# A nanobody against a YkgJ family cysteine cluster protein

A tryptophan in a surface loop is the landmark of this site on the target, a YkgJ family cysteine cluster protein from an Omnitrophica bacterium. Its broad ring offers a packing surface amid many polar groups. None of the binders here has been made or tested, so every structure and binding effect is a prediction.

Target sequence: MTEHIKQFVPSRVCLQCDGCCRFKSADSPWRPKLGPEESAGLAHKITGQDWLDDDGHVRALRSCGENLCRFFNPGDHTCQIYDNRPFECALYPFVLSRSPEGVDVYVHLSCPYVQDTQGSAVLEEYIGYLKGYFQTTAVLDFLGRNAALVHDYSTFFSELQHLFTIKGLRL

Starting nanobody: QVQLQESGGGLVQAGGSLRLSCAASGSSISGYLVGWYRQAPGKQRELVAVIGRRWTRYADSVKGRFTISRDNAKNTVYLQMDSLRPEDTAVYYCNARDLGADPYDYWGQGTQVTVSS

In silico complex, binder last:
């Protein structure tokens, strides 16, 4: 069980934004990845097959010249699984990356809401919240059981800004 | 579609200055993340500087010497390079990307900067 994370991007903004549901390619590393517990939980609620690839990423489907998350409906800007979004989707625009010091938290600067809130009290207060969230035993246990959700984003550092390192977590 | 054209490269003595320009055409790059990258022969392409809407970021090796700036009216991003060193010799590339988790990005063809001792 993962302690629920407060969402940084308000739902009204998020449900009108498709920036994290569209990809340059069907194998984009920015597609959300699910841990085994998350995928098993969704399997009880989702009909059909082949919504994850072999690495646990949600498949992106070619539609009208775009690569869209399998659960995104471009016609009405909805997510089929919004109320049950994977941890990575709920955390975005914040991401986790491995480093020699352990696990680092970054913010993705190309998120439109981050661009609009850069340097604001809203962003700074949420960063403070995240520091506390990632000190929570249940959250650290969840990440320990789901180490594959911590990626290596070093090739994307030009679009990421480092925020802090998670204390007490080694993967 | 966006097309990027770099200019302003050339040969300069160490300690000198150059200003690179990245002019965009086809569509506005206002609000895009725009970066300068460089690649020396036999080395991997590396980030030099990035400019967003309200912030800039620099590689440690160029901090204090290089300044990135944006002129949205001219649809152009600049890299002012001061106190140039021979190790700054490289082909400099402009990259622009729209907002989003995995947007398409656009690259220029590059401009050569050569710093002689």
């Amino acid at each position: 069980m993962t302690e629920h994370i407060k969402q940084f991007v308000p739902s009204r903004v998020c449900l009108q934004c498709d920036g994290c549901c569209r990809f340059k390619s069907a194998d984009s590393p920015w597609r959300p990845k699910l841990g085994p517990e998350e995928s098993a939980g969704l399997a009880h609620k989702i009909t059909g097959q082949d919504w994850l690839d072999d690495d646990g990423h949600v498949r992106a489907l070619r539609s009208c010249g775009e690569n869209l998350c399998r659960f995104f409906n471009p016609g009405d800007h909805t997510c089929q699984i919004y109320d049950n979004r994977p941890f990575e989707c709920a955390l975005y625009p914040f991401v986790l990356s491995r480093s020699p010091e352990g696990v680092d938290v970054y913010v993705h600067l190309s998120c439109p809401y981050v661009q609009d809130t850069q340097g604001s009290a809203v962003l700074e207060e949420y960063i403070g919240y995240l520091k506390g969230y990632f000190q929570t035993t249940a959250v650290l246990d969840f990440l320990g059981r789901n180490a594959a959700l911590v990626h290596d984003y070093s090739t994307f550092f030009s679009e990421l800004q480092h925020l802090f390192t998670i204390k007490g977590l080694r993967l | 579609q966006v097309q990027l054209q770099e200019s302003g490269g050339g040969l300069v003595q160490a300690g000198g200055s150059l200003r690179l320009s990245c002019a965009a055409s086809g569509s506005s790059i206002s609000g895009y993340l725009v970066g300068w990258y460089r690649q020396a022969p036999g080395k991997q392409r590396e980030l030099v500087a990035v400019i967003g809407r309200r912030w800039t970021r620099y590689a440690d090796s160029v901090k204090g010497r290089f300044t990135i700036s944006r002129d949205n009216a001219k649809n152009t991003v600049y890299l002012q390079m001061d106190s140039l060193r021979p190790e700054d010799t490289a082909v400099y590339y402009c990259n622009a990307r729209d907002l989003g988790a995995d947007p398409y990005d656009y690259w220029g063809q590059g401009t050569q900067v050569t710093v002689s001792s």

Numbering runs sequentially along each chain, without an antibody scheme. The nanobody's CDR3 loop lies against that tryptophan, the target's Trp30, and reaches target Lys24, Ser110 and Glu159. CDR2 meets target Gln115, Asp116 and the backbone from Phe157 to Leu160. Every mutation is in the binder, and each mutant is built on and compared with the reference, the best design so far.

## CDR2 and CDR3 around the target's Gln115

The predicted effect of tyrosine in place of Arg53 and asparagine in place of Leu99 is much weaker binding. In the reference, Arg53 forms a salt bridge with target Asp116, and Leu99 rests on target Ser110, Pro112 and Gln115. The mutant has no reliable modelled pose. Losing either the charge or the hydrophobic packing could be responsible.

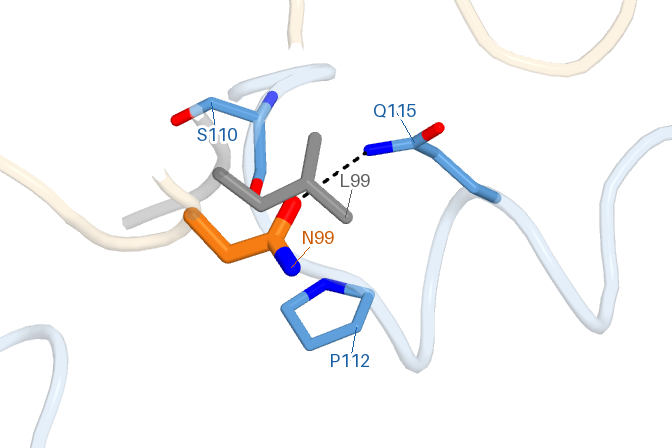
Asparagine in place of Leu99 near target Ser110, Pro112 and Gln115, with the old side chain gray, the new one orange and target residues blue. Only one of the repeated predictions is pictured each time, with dashes for its possible hydrogen bonds; the text goes by what most predictions agree on, which may be fewer bonds.

With lysine in place of Arg54 and glycine in place of Pro103, predicted binding is improved. Both positions only graze the target before and after, so their own contacts do not explain the gain. Nearby, binder Trp55 adds a backbone hydrogen bond to target Gln118 and packs against Gln161. This mutant becomes the reference.

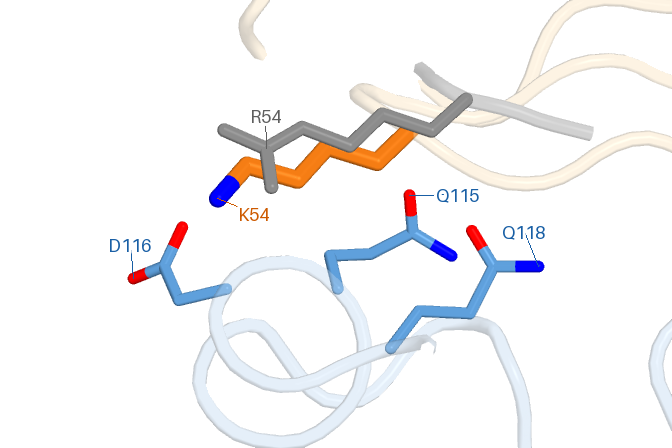
Lysine in place of Arg54, beside target Gln115, Asp116 and Gln118.

The variant with methionine in place of Leu99 and valine in place of Asp102 is expected to bind far worse. Asp102 in the reference packs on target Phe23, Lys24 and Trp30, hydrogen-bonds to Ser28 and the Lys24 backbone, and pairs with the Lys24 charge. Valine's side chain can make none of those polar bonds. It is the stronger suspect, although methionine may contribute and no dependable pose emerges.

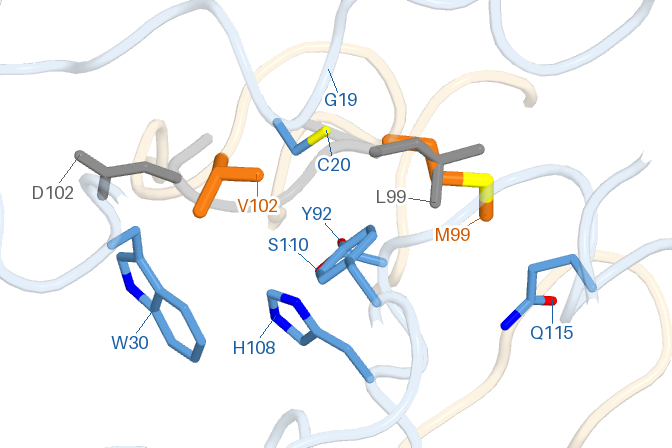
Valine in place of Asp102 and methionine in place of Leu99, with target Trp30, Tyr92, Ser110 and Gln115.

The mutant with serine in place of Trp55 and lysine in place of Arg57 looks like an improvement in the prediction. Serine gives up the ring's packing on target Leu109 and Gln161, still touches Gln118, and gains a hydrogen bond to Gln115. Lysine keeps the bonds to the target backbone at Phe157 and Leu160, dropping the one at Ser158. A small polar residue may suit this glutamine-rich edge. Both mutations carry forward.

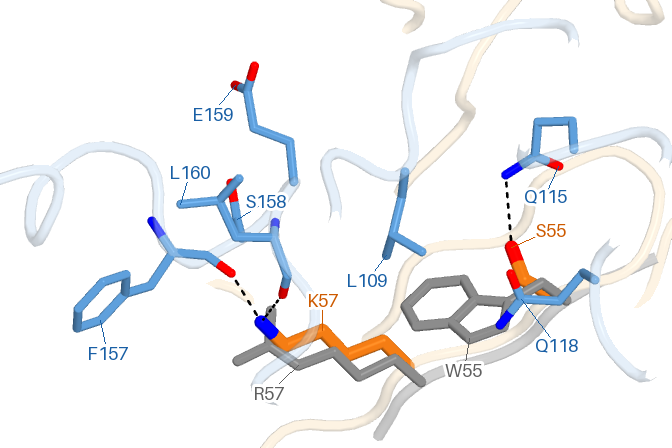
Serine in place of Trp55 and lysine in place of Arg57, with target Gln115, Gln118, Phe157 and Leu160.

## CDR3 between the target's Lys24 and Glu159

When serine in place of Arg97 and leucine in place of Ala101 enter the reference, predicted binding declines sharply. Serine loses the salt bridge to target Glu159 and finds no steady partner. Leucine adds target Trp30 to alanine's packing on Cys20 and Tyr92, but the backbone bond to Gly19 disappears, as does a bond from binder Gly100 to target Ser110. The extra packing apparently cannot offset these losses.

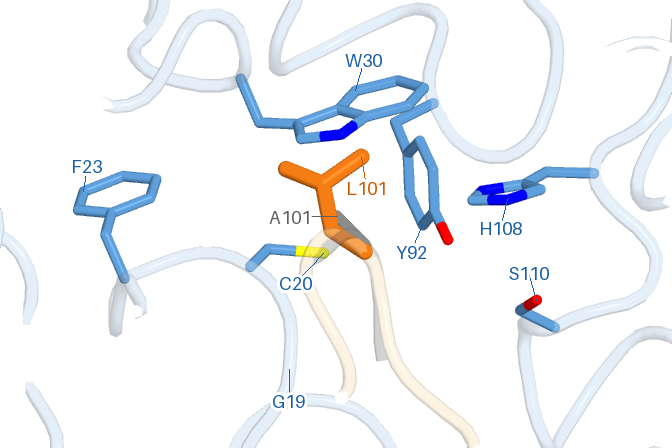
Leucine in place of Ala101, among target Gly19, Cys20, Trp30 and Tyr92.

The effect of aspartate in place of Gly103 and tryptophan in place of Tyr104 is predicted to be much weaker binding. In the reference, Tyr104 lies against target Lys24 and Gly103 just brushes it. The mutant cannot be placed with confidence, and these modest contacts leave the size of the loss unexplained.

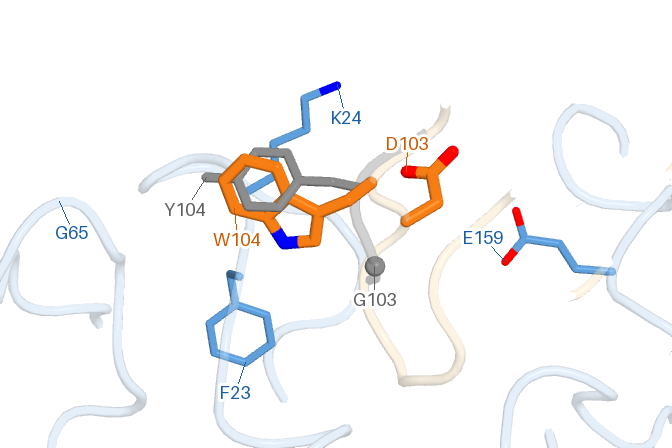
Tryptophan in place of Tyr104 and aspartate in place of Gly103, with target Phe23 and Lys24.

Under lysine in place of Arg97, phenylalanine in place of Leu99 and glutamate in place of Tyr104, computed binding is improved. Lysine preserves the salt bridge to target Glu159. Phenylalanine covers target Ser110 and Pro112 and reaches Gln115, which leucine has ceased to touch. Glutamate packs on target Lys24 as tyrosine does, and its charge may help, though it makes no salt bridge. All three join the reference, with the credit unassigned.

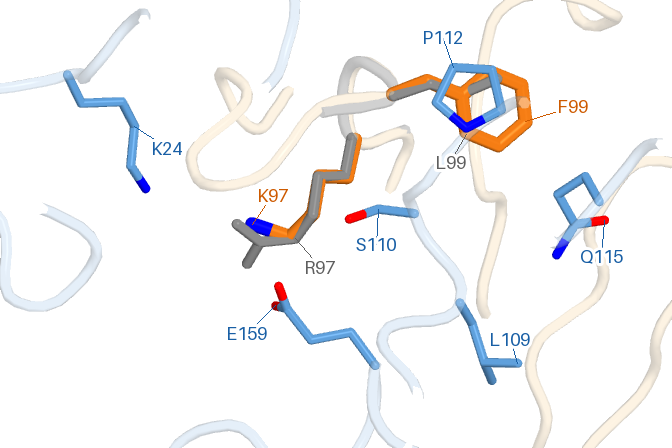
Phenylalanine in place of Leu99 and lysine in place of Arg97, with target Ser110, Pro112, Gln115 and Glu159.

## The target's Ser110 patch and Lys24 loop

The variant with phenylalanine in place of Leu33, arginine in place of Lys54 and alanine in place of Ser55 is predicted to bind worse. In CDR1, phenylalanine retains leucine's contacts with target Leu109 and Glu159 but loses Ser110. Alanine lacks the hydroxyl that bonds to target Gln115. Arginine repeats lysine's contacts, so suspicion falls on the other two.

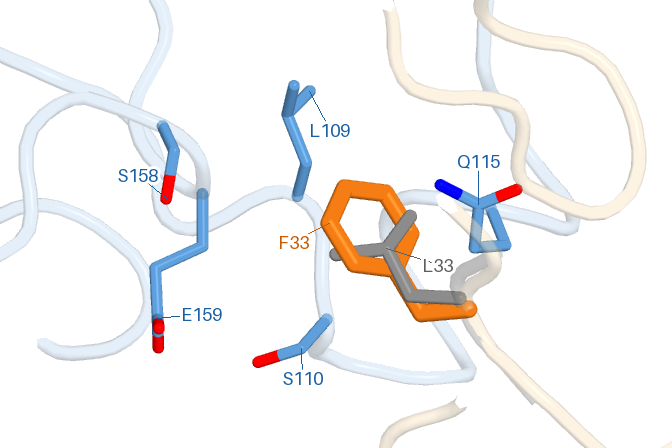
Phenylalanine in place of Leu33, near target Leu109, Ser110 and Glu159.

The mutant with glutamate in place of Asp102 and leucine in place of Glu104 looks like a long step backward in the model. Glu102 keeps aspartate's packing and hydrogen bonds but not its salt bridge to target Lys24, while Leu104 hardly reaches that lysine. Binder Leu33 and Gly100 also lose contacts with target Ser110. The longer acid may shift the loop, though leucine's part cannot be separated.

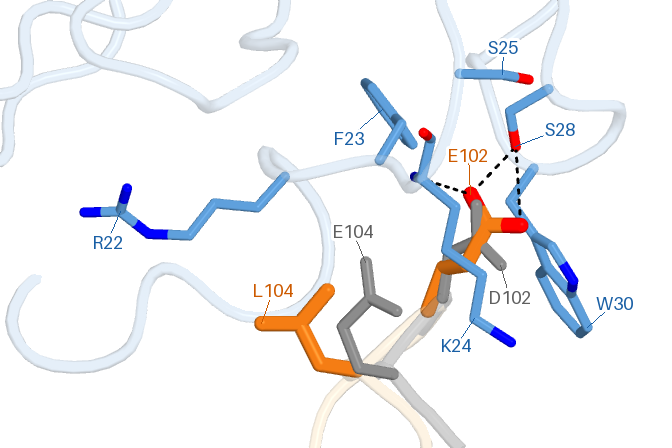
Glutamate in place of Asp102 and leucine in place of Glu104, with target Phe23, Lys24, Ser28 and Trp30.

When the reference receives aspartate in place of Gly52, methionine in place of Lys57 and asparagine in place of Asp102, predicted binding falls steeply. No trustworthy pose results. Methionine cannot donate lysine's hydrogen bonds to the target backbone, asparagine removes the charge facing target Lys24, and aspartate adds bulk where glycine skims target Gln115. Any of these could matter.

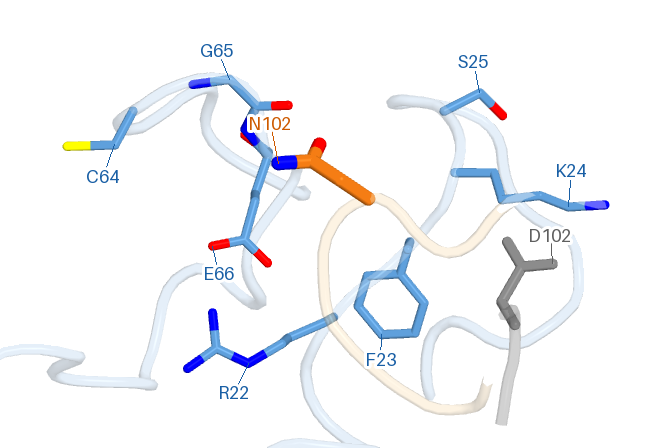
Asparagine in place of Asp102, laid onto the earlier design's pose, with target Arg22, Phe23, Lys24 and Ser25.

The effect of phenylalanine in place of both Leu33 and Ser55, with valine in place of Phe99, is computed to be far weaker binding. Phe33 again misses target Ser110, and the short valine touches only target Pro112. Phe55 gains packing on target Leu109 but forfeits the hydrogen bond to Gln115, and binder Lys54 loses its backbone bond there too. Binder Ala101 picks up target Trp30, seemingly poor compensation.

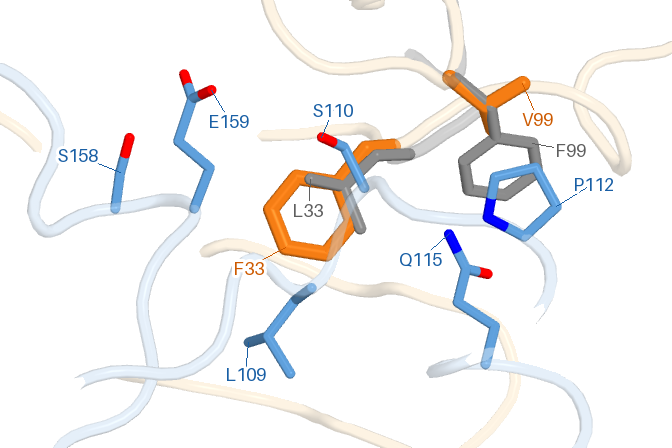
Phenylalanine in place of Leu33 and valine in place of Phe99, with target Leu109, Ser110, Pro112 and Gln115.

## The CDR3 tip at the target's Trp30, and its flanks

With serine in place of Lys57, aspartate in place of Lys97 and tyrosine in place of Asp102, predicted binding is severely impaired. The model finds no convincing pose. Serine is probably too short to reach the target backbone, aspartate would face target Glu159 with a like charge, and tyrosine puts a large neutral ring where a small acid meets target Lys24.

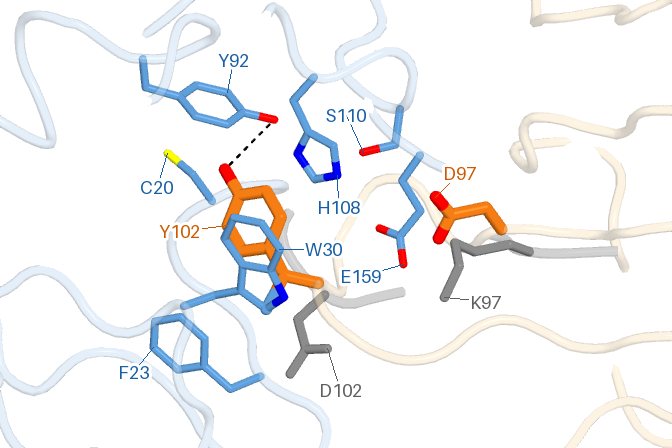
Tyrosine in place of Asp102 and aspartate in place of Lys97, with target Phe23, Trp30 and Glu159.

The variant with tyrosine in place of Gly52, glutamine in place of Lys97 and phenylalanine in place of Ala101 is expected to bind much worse. Its placement is also uncertain. Glutamine cannot form the salt bridge to target Glu159, and rigid rings may fit poorly where glycine sits near target Gln115 and alanine against Cys20 and Tyr92.

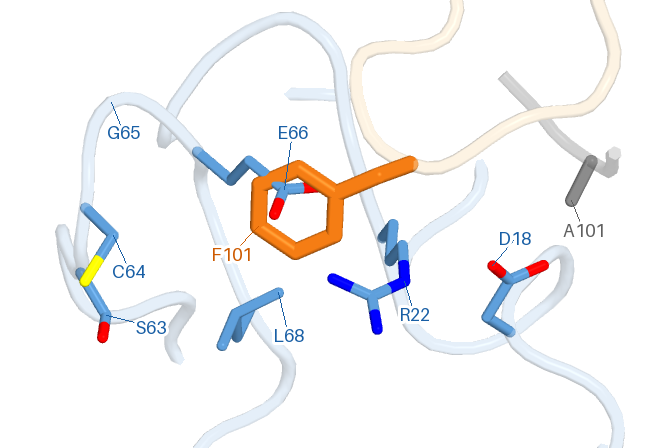
Phenylalanine in place of Ala101, laid onto the earlier design's pose, with target Asp18, Arg22 and Cys64.

The mutant with lysine in place of Asp98 and arginine in place of Ala101 looks like a gain in predicted binding. Position 98 makes only glancing contact with target Ser110 either way. Arginine keeps alanine's backbone bond to target Gly19 and its packing on Cys20 and Tyr92, then adds packing on Trp30 and a hydrogen bond to that residue's backbone. A flexible chain with a polar tip may fit better than leucine or phenylalanine, though no mutant isolates this. Both mutations enter the reference.

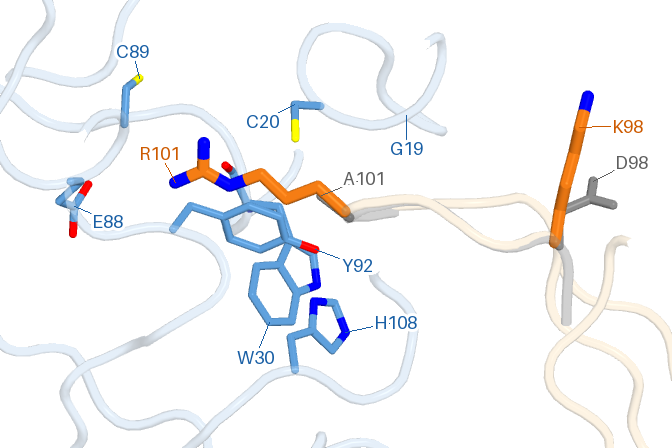
Arginine in place of Ala101 and lysine in place of Asp98, with target Gly19, Cys20, Trp30 and Tyr92.

When serine in place of Arg101 and asparagine in place of Asp102 are introduced, modelled binding drops heavily. Serine loses all of arginine's contacts and merely grazes target Ser110. Asparagine keeps target Trp30 but lets go of Phe23, Lys24 and Ser28. CDR2 contacts change too, with binder Ser55 moving its hydrogen bond from target Gln115 to Gln118. The loop tip appears to have lost its anchor.

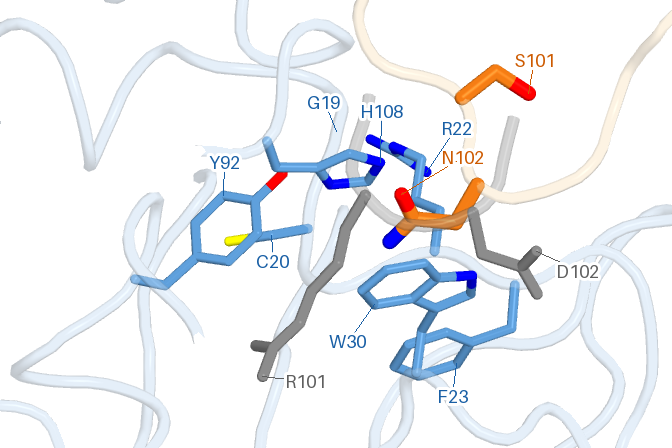
Asparagine in place of Asp102 and serine in place of Arg101, with target Gly19, Cys20, Phe23 and Trp30.

The effect of histidine in place of Arg53, leucine in place of Lys54 and glutamine in place of Phe99 is predicted to be weaker binding. Histidine trades the salt bridge to target Asp116 for a hydrogen bond and loses arginine's hold on Pro112. Glutamine still covers target Ser110 and Pro112 but not Gln115. Leucine's new packing on target Gln115 and Asp116 seems insufficient to compensate.

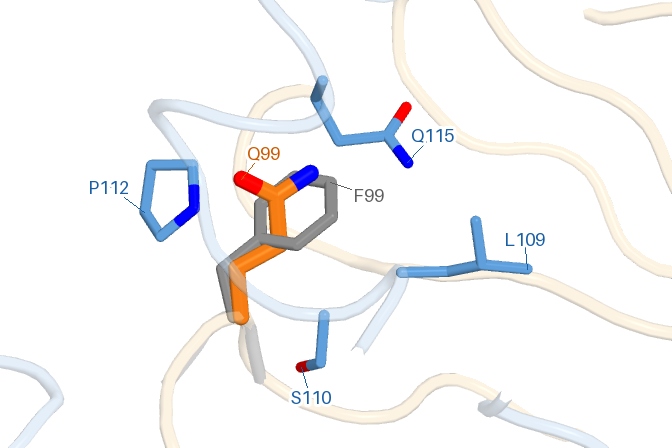
Glutamine in place of Phe99, beside target Ser110, Pro112 and Gln115.

## What the target asks of a binder

The best design carries Lys54, Ser55, Lys57, Lys97, Lys98, Phe99, Arg101, Gly103 and Glu104. It is predicted to bind far better than the starting nanobody, with a confidently modelled interface.

Final nanobody: QVQLQESGGGLVQAGGSLRLSCAASGSSISGYLVGWYRQAPGKQRELVAVIGRKSTKYADSVKGRFTISRDNAKNTVYLQMDSLRPEDTAVYYCNAKKFGRDGEDYWGQGTQVTVSS

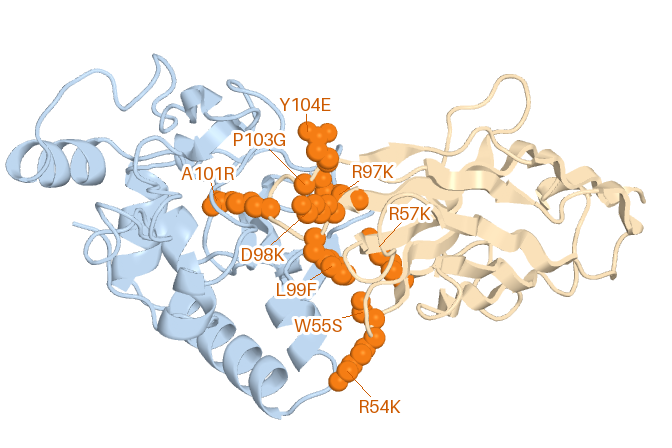
The final complex, with the target pale blue, the binder pale orange and side chains that differ from the start as orange spheres.

Because the mutations come in groups, the lessons are inferences. At the CDR3 tip, the predictions favor arginine at binder position 101, against target Trp30, and aspartate at 102, hydrogen-bonded into the Lys24 loop. Every mutant replacing that aspartate is predicted to fare much worse. Its fit may matter more than ion pairing, since binder Asp105 supplies the salt bridge to target Lys24 in the final design.

Elsewhere the predictions favor positive side chains at binder positions 53, 57 and 97, facing target Asp116, the backbone at Phe157 and Leu160, and Glu159 respectively. Phenylalanine at 99 spans target Ser110, Pro112 and Gln115, with binder Leu33 and Gly100 also holding Ser110. Serine at 55 offers target Gln115 a hydroxyl.

The predictions argue against removing those charges, placing a short or polar residue at 99, putting aromatic rings at 33 or 55, or giving up the glycine at 52.